Client: What is the target, and where does the binder sit?

Consultant: It is a polymerase beta nucleotidyltransferase domain-containing protein from Synergistales, possibly just one domain of it. The site spans helices, strands and loops, mixing hydrophobic patches with charged ones. All structures and binding effects here are predicted; none are measured.

Client: The target sequence is: MPESRVQKLQTFFMGEENVRLAFLIGSFAAGTARPDSDVDVAVLFGRVPDYMDVLGLRDRLSVLMEREADLVVLNDAGPVIRMQVLKTGIRLRAEQGAYEKFFVRTVNEYDDLKQIRAPIEEAVLRKKIYA

The starting nanobody, numbered sequentially along its chain, is: QVQLQESGGGLVQAGGSLRLSCAVSGSSVSSYDVGWYRQAPGKQREFVASIRTNGGTYYRDSVKGRFTISRDNAKNTVYLQMNSLKPEDTAVYYCNAFVPRSEYRYKRTNYWGQGTQVTVSS

Backbone model:
């Protein structure tokens, strides 16, 4: 990935006062982006934004990157998506201490989810084996 | 395959009205967040209005009270009723549909129509 694209995004998010964490995700983060690939970002906000604020930010990202942008609001995302962001995302911005807090919360909620789902996943697997 | 087809554009005098239609084929319109965007020559595409799967509606400030977005599931169509049109509303209007985000994957599919021209003369 050209360094200027990541630097553009880093500079952009440094100017966004309500952003606590930002990640580049998707094909750009994986290094598999094509010329027509969308740019995907994930953001943890200090104050939860309304729908119109999210659209506004997405539109500004689209202009900056000259392509379709999509924005995942981490404040509202489930632990599976948040874990994917932690595992595969490139950190664009992190307010002091925000990454560590987000990481711990996400892992705890992800582990809780796996404990609830384990009996269901086992039942589904047994059905596939005997069906 | 999901396709979006806009219609209803045209030339209208300031103060007039138009109704744009976004007909969806290949899937149920109720499965998508559907929006209208517009782009005037030399300007960037801008949001106009949207209707979400739950029925919630949202509008750009400059069109609130003049434009109304609605969905007709039986006709598989989203409408944009545009009243009290102004010359600054002149643009190509695009329909856009987003598949709602799943709990397991952040990636979602986005569909665009080809656009319909709206020209408002003074």
């Amino acid at each position: 990935m050209p360094e200027s694209r990541v630097q553009k995004l880093q500079t952009f998010f440094m100017g966004e006062e309500n952003v606590r964490l930002a990640f580049l995700i998707g094909s750009f983060a994986a290094g598999t982006a094509r010329p027509d690939s969308d740019v995907d970002v994930a953001v943890l906000f200090g104050r939860v934004p309304d729908y119109m604020d999210v659209l506004g930010l997405r539109d500004r990202l689209s202009v900056l990157m000259e392509r379709e942008a999509d924005l995942v609001v981490l404040n509202d995302a489930g632990p599976v998506i948040r874990m994917q962001v932690l595992k595969t995302g490139i950190r664009l911005r992190a307010e002091q201490g925000a990454y560590e807090k987000f990481f711990v919360r996400t892992v705890n909620e992800y582990d809780d989810l796996k404990q609830i789902r384990a009996p269901i996943e086992e039942a589904v697997l047994r059905k596939k084996i005997y069906a | 395959q999901v396709q979006l087809q806009e219609s209803g554009g045209g030339l209208v005098q300031a103060g007039g009205s138009l109704r744009l239609s976004c007909a969806v084929s290949g899937s149920s319109v109720s499965s998508y967040d559907v929006g209208w965007y517009r782009q005037a020559p030399g300007k960037q595409r801008e949001f106009v209005a949207s209707i979400r799967t739950n029925g919630g509606t949202y509008y750009r400030d400059s069109v609130k009270g003049r434009f109304t977005i609605s969905r007709d599931n039986a006709k598989n169509t989203v409408y944009l009723q545009m009243n009290s049109l102004k010359p600054e509303d002149t643009a190509v209007y695009y329909c856009n549909a987003f598949v709602p985000r799943s709990e397991y994957r952040y990636k979602r599919t986005n569909y665009w129509g080809q656009g319909t021209q709206v020209t408002v003369s003074s």

The best design so far serves as the template. One candidate has Y58A and R101K. In the binder's CDR2, Y58 rests against target Y51 and M52. In CDR3, R101 forms a salt bridge with target D70, hydrogen-bonds to the L71 backbone and touches V72. Are these replacements predicted to harm or help?

Consultant: They are very harmful, leaving no reliable pose. Alanine lacks the ring and lysine has fewer hydrogen-bond donors, so either could be responsible.

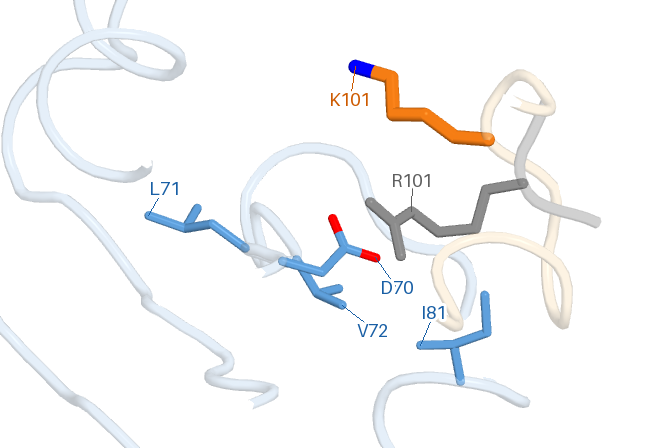
R101K on the template's pose near target D70, L71 and V72, with the old side chain gray, the new one orange and target residues blue. Dashes in these pictures mark polar contacts in a single prediction; the text counts only contacts that most of the models share.

Client: What do Y58M and Y106V do to predicted affinity? Y58 covers target Y51 and M52, while Y106 in CDR3 lies against target I25, G26 and V72 and hydrogen-bonds to the G26 backbone.

Consultant: They reduce it sharply, and no convincing complex forms. Both remove a broad aromatic face, which probably matters at one site or both.

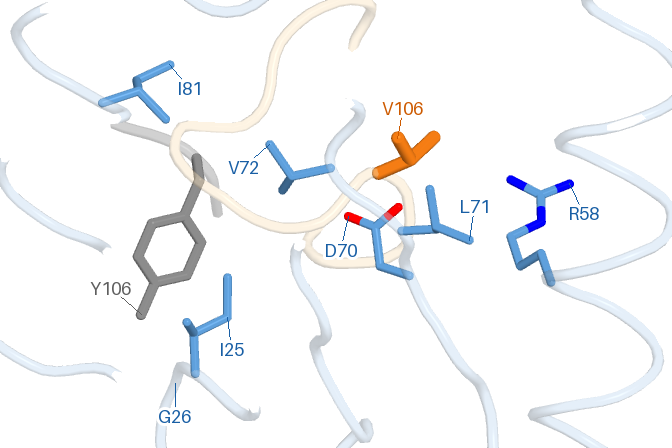
Y106V on the template's pose near target I25, G26 and V72.

Client: Classify the predicted effect of Y58W, at that same tyrosine, with R108S. R108 in CDR3 pairs with target D70 but sits near the like-charged target R58.

Consultant: Strongly detrimental, with no dependable pose. Tryptophan may be too bulky, or the lost salt bridge may matter here.

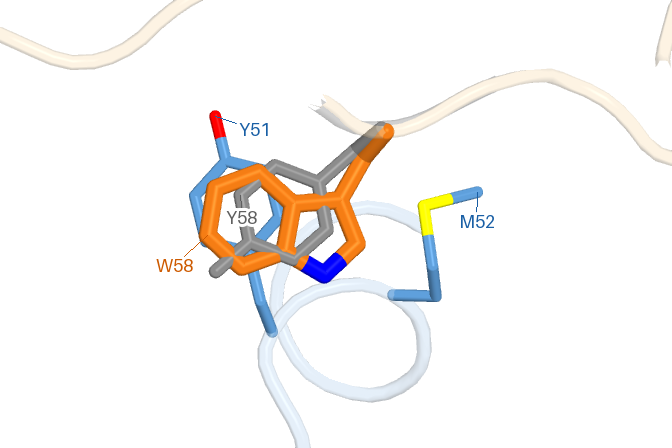
Y58W on the template's pose beside target Y51 and M52.

Client: Does Y104Q with K107H, both in CDR3, gain or lose predicted affinity? Y104 touches target V80 and R117, hydrogen-bonds to R117, and bonds to Q84 through its backbone. K107 pairs with target D40.

Consultant: It loses a great deal, and its placement is uncertain. Glutamine gives up the ring and histidine most of the charge, and their effects cannot be separated.

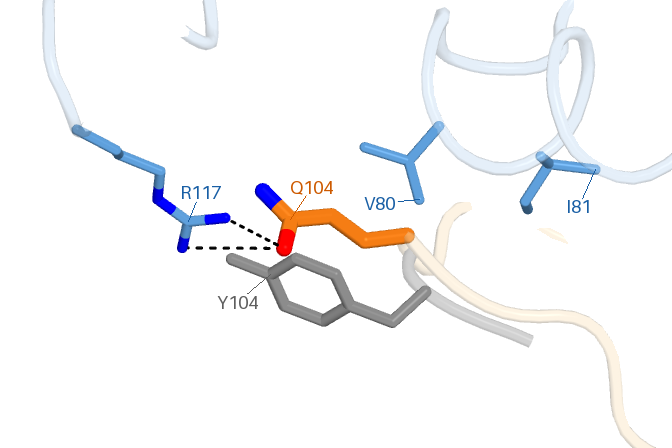
Y104Q near target V80, I81 and R117.

Client: Are Y104F, R105V and R108A predicted to harm or help? Y104 holds target V80 and R117, neighboring R105 only grazes target I81 and Q84, and R108 pairs with target D70.

Consultant: They harm greatly, and no pose is trustworthy. Losing the hydroxyl and two positive charges may cost too much polar bonding.

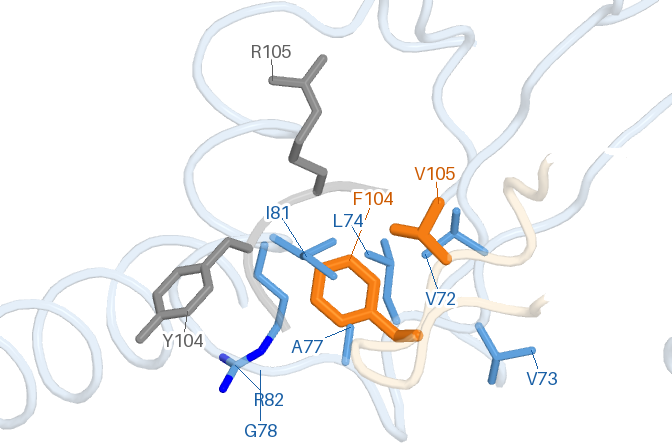
Y104F and R105V on the template's pose near target V72, I81 and R82.

Client: What do Y59L, F98L and Y104W do to predicted affinity? Y59 in CDR2 brushes target M52, F98 in CDR3 leans on target R58, and Y104 on V80 and R117.

Consultant: They cut it severely, with no settled pose. Tryptophan might crowd the tyrosine's niche, though either leucine could contribute.

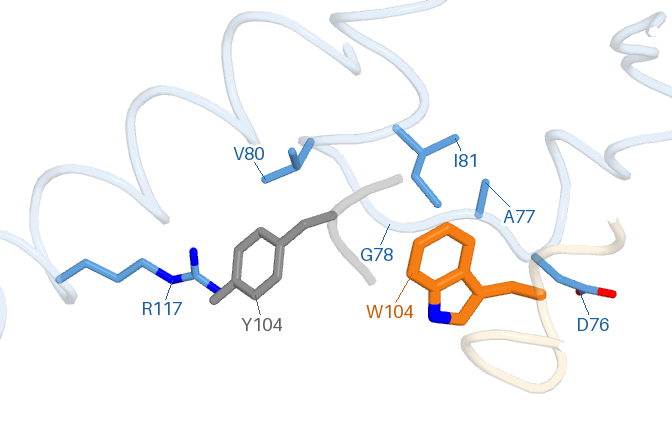
Y104W on the template's pose near target V80, I81 and R117.

Client: Classify the predicted effect of R52G, Y58R and R101Y. R52 in CDR2 and Y58 both touch target Y51, Y58 also meets M52, and R101 pairs with target D70.

Consultant: Strongly detrimental, without a credible complex. Packing around Y51 and the charge facing D70 are plausibly lost together.

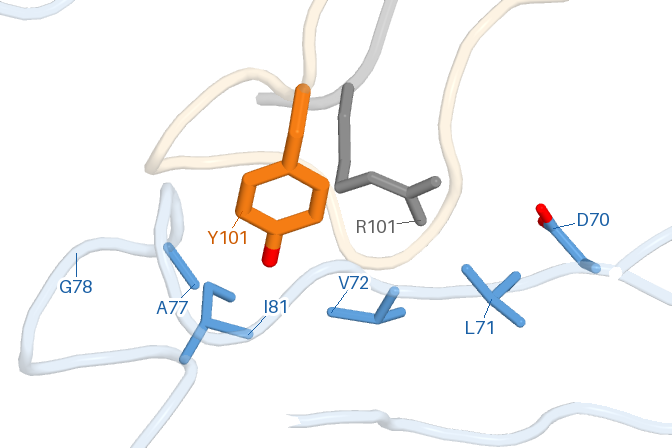
R101Y near target D70, L71 and V72.

Client: Does R105H with N110R gain or lose predicted affinity? R105 skims target I81 and Q84, and N110 in CDR3 hydrogen-bonds to target E68.

Consultant: It gains and becomes the template. H105 remains peripheral, but R110 forms salt bridges with target D38 and E68, packs against E68 and hydrogen-bonds to the A69 backbone. Binder F98 also picks up target D70. A long cation reaching this acidic patch probably outweighs its closeness to target R58, though neither replacement appears alone.

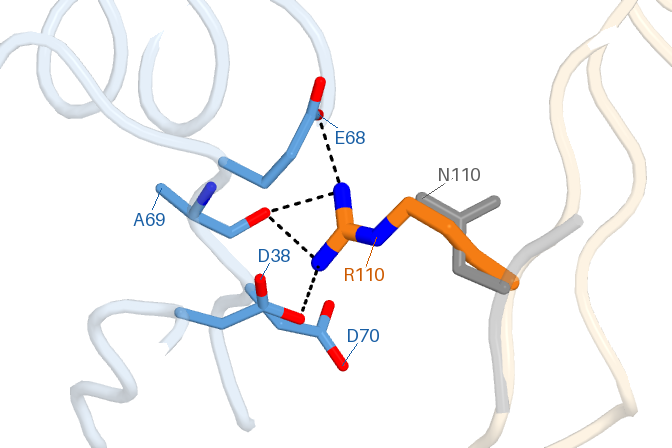
N110R among target D38, E68, A69 and D70.

Client: Are Y32L, R52I and F98E predicted to harm or help? Y32 in CDR1 has no lasting target contact, R52 touches target Y51, and F98 lies against target R58 and D70.

Consultant: They help, and all three carry into the new template. L32 stays clear of the target, I52 still touches Y51, and E98 forms a salt bridge with R58. Binder R108 loses its bridge to D70, and R110 its packing on E68. The likeliest benefit is an acid beside target R58, which has the binder's R108 and R110 nearby, but that remains an inference.

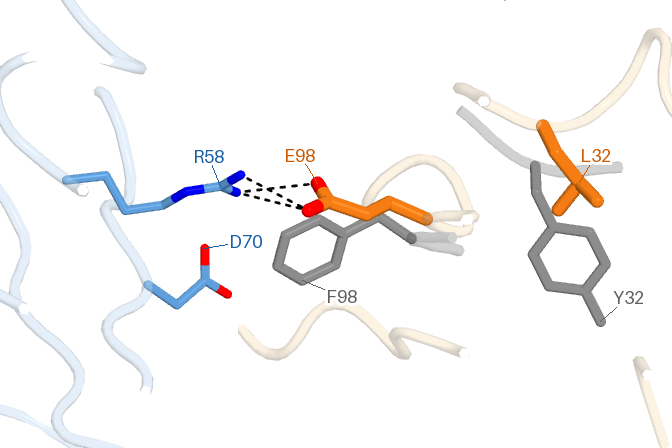
F98E and Y32L, shown with target R58 and D70.

Client: What do Y59F and K107R do to predicted affinity? Y59 brushes target M52, and K107 now forms salt bridges with target D38 and D40.

Consultant: They leave it about the same, so the template stays. F59 still brushes M52, R107 holds no stable contact, and binder Y106 loses its contact with D40. The contacts do not explain why this costs so little.

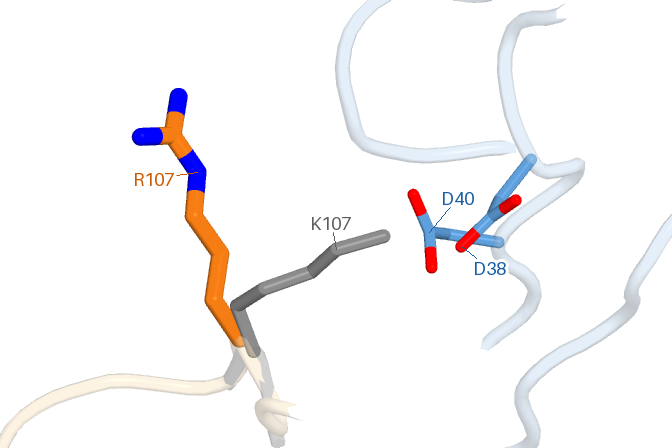
K107R near target D38 and D40.

Client: Classify the predicted effect of I52F, S102Y and H105N. I52 touches target Y51, S102 in CDR3 grazes target I81, and H105 grazes I81 and Q84.

Consultant: Strongly detrimental. F52 still meets Y51, and Y102 and N105 only skim I81. Binder F47 gains Y51 and Y106 gains V72, but Q44 loses target V63, Y58 loses M52 and Y106 loses D40. The added bulk may shift the whole binder.

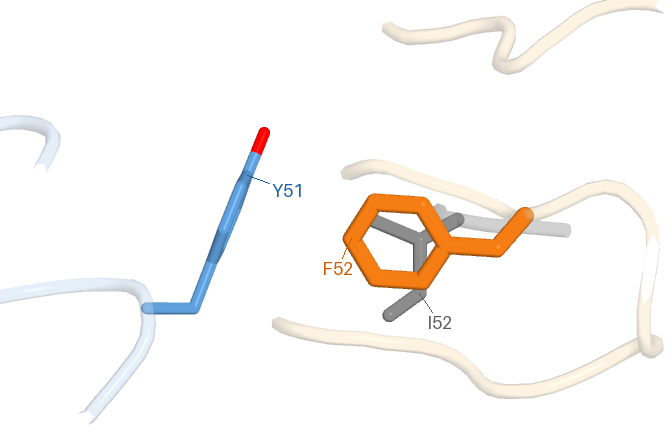
I52F beside target Y51.

Client: Does S50G with Y106A gain or lose predicted affinity? S50 in CDR2 hydrogen-bonds to target Y51, and Y106 covers target I25, G26 and D40.

Consultant: It loses. G50 has no firm contact, and A106 only brushes its surroundings. As with the earlier valine, a small side chain probably underfills that space, though the missing hydrogen bond may also count.

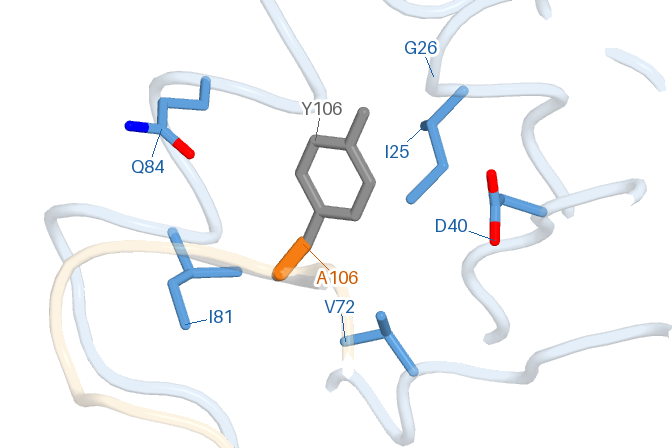
Y106A near target I25, G26 and D40.

Client: Are I52R and H105Y predicted to harm or help? I52 rests on target Y51, and H105 lightly meets target I81 and Q84.

Consultant: Neither; they are roughly neutral, and the template stands. Both keep the same contacts. This suggests that isoleucine and arginine serve equally at 52, and that R52I contributes little to the earlier gain.

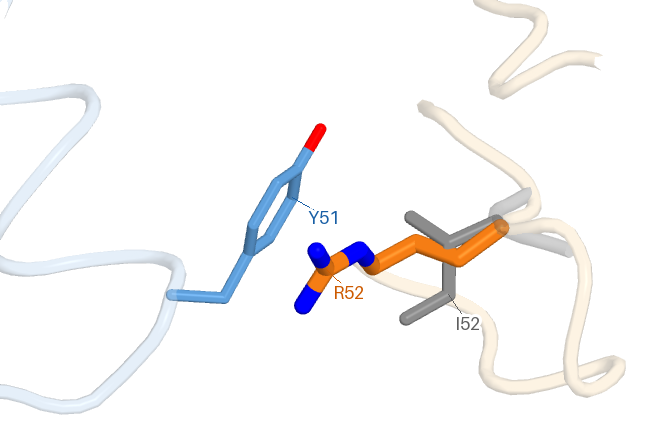
I52R beside target Y51.

Client: What do Y58S and Y104F do to predicted affinity? Y58 spans target Y51 and M52, and Y104 engages target V80, Q84 and R117.

Consultant: They reduce it. S58 keeps Y51, which binder F47 now also touches, but loses M52. F104 retains only the backbone bond to Q84. The tyrosine hydroxyl may hold the ring against V80 and R117, although the smaller residue at 58 could share the blame.

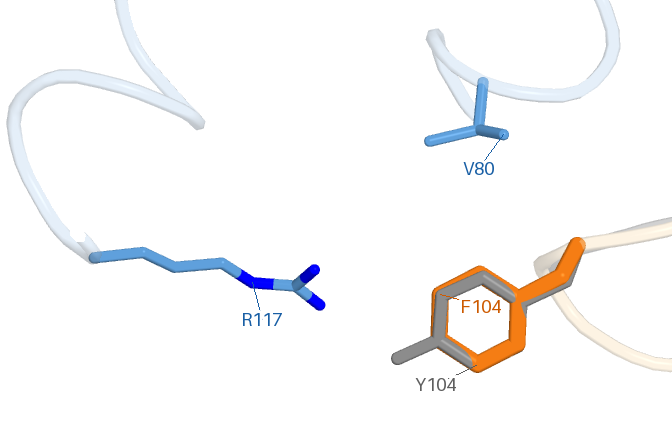
Y104F near target V80 and R117.

Client: Classify the predicted effect of R101S, S102M and Y104D. R101 engages target D70, L71, V72 and I81, S102 grazes I81, and Y104 holds V80, Q84 and R117.

Consultant: Detrimental. S101 and M102 make no lasting contact, and D104 merely skims I81. Binder K107 gains a bridge to D70, and Y106 trades G26 for V72. That apparently cannot make up for shortening two well-connected side chains.

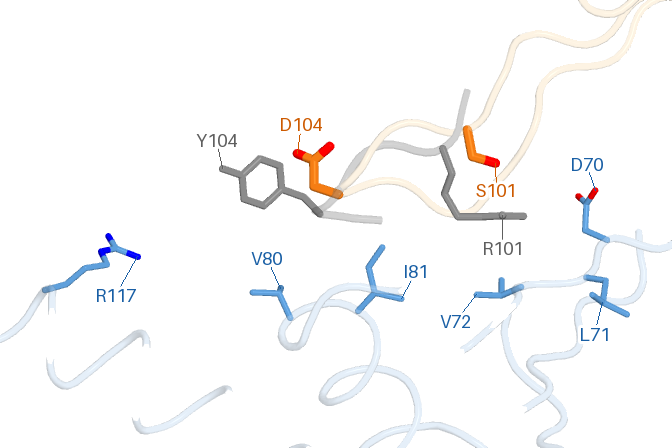
Y104D and R101S near target D70, V72, V80 and R117.

Client: Which design is best overall?

Consultant: The one carrying Y32L, R52I, F98E, R105H and N110R. It is predicted to bind far better than the start, with a confidently modelled interface.

Its sequence is: QVQLQESGGGLVQAGGSLRLSCAVSGSSVSSLDVGWYRQAPGKQREFVASIITNGGTYYRDSVKGRFTISRDNAKNTVYLQMNSLKPEDTAVYYCNAEVPRSEYHYKRTRYWGQGTQVTVSS

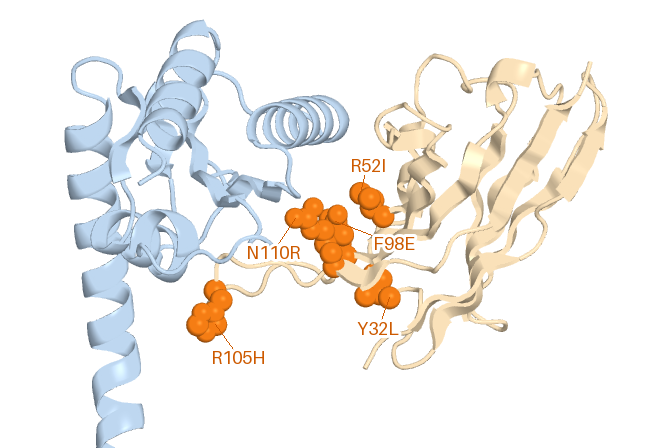
The final complex, with the target pale blue, the binder pale orange and side chains that differ from the start as orange spheres.

Client: What does this target want from a binder?

Consultant: The predictions favor matched charges: glutamate at binder 98 facing target R58, arginine at 110 facing E68, and arginine at 101 facing D70 and the L71 backbone. They favor tyrosines at 58 over target Y51 and M52, at 104 against V80 and R117, and at 106 over I25 and G26, with S50 bonding to Y51.

The framework contributes too: Y37 bonds to target R58, R45 and W112 to E68, while Q44 touches V63 and F47 covers M52 and L55. Binder positions 59 and 105 look more tolerant, as does lysine or arginine at 107.

Every candidate replacing Y58, R101, Y104 or Y106 fares worse, though always with other replacements alongside. The predictions therefore favor keeping those four and avoiding added aromatic bulk at 52 and 102 together.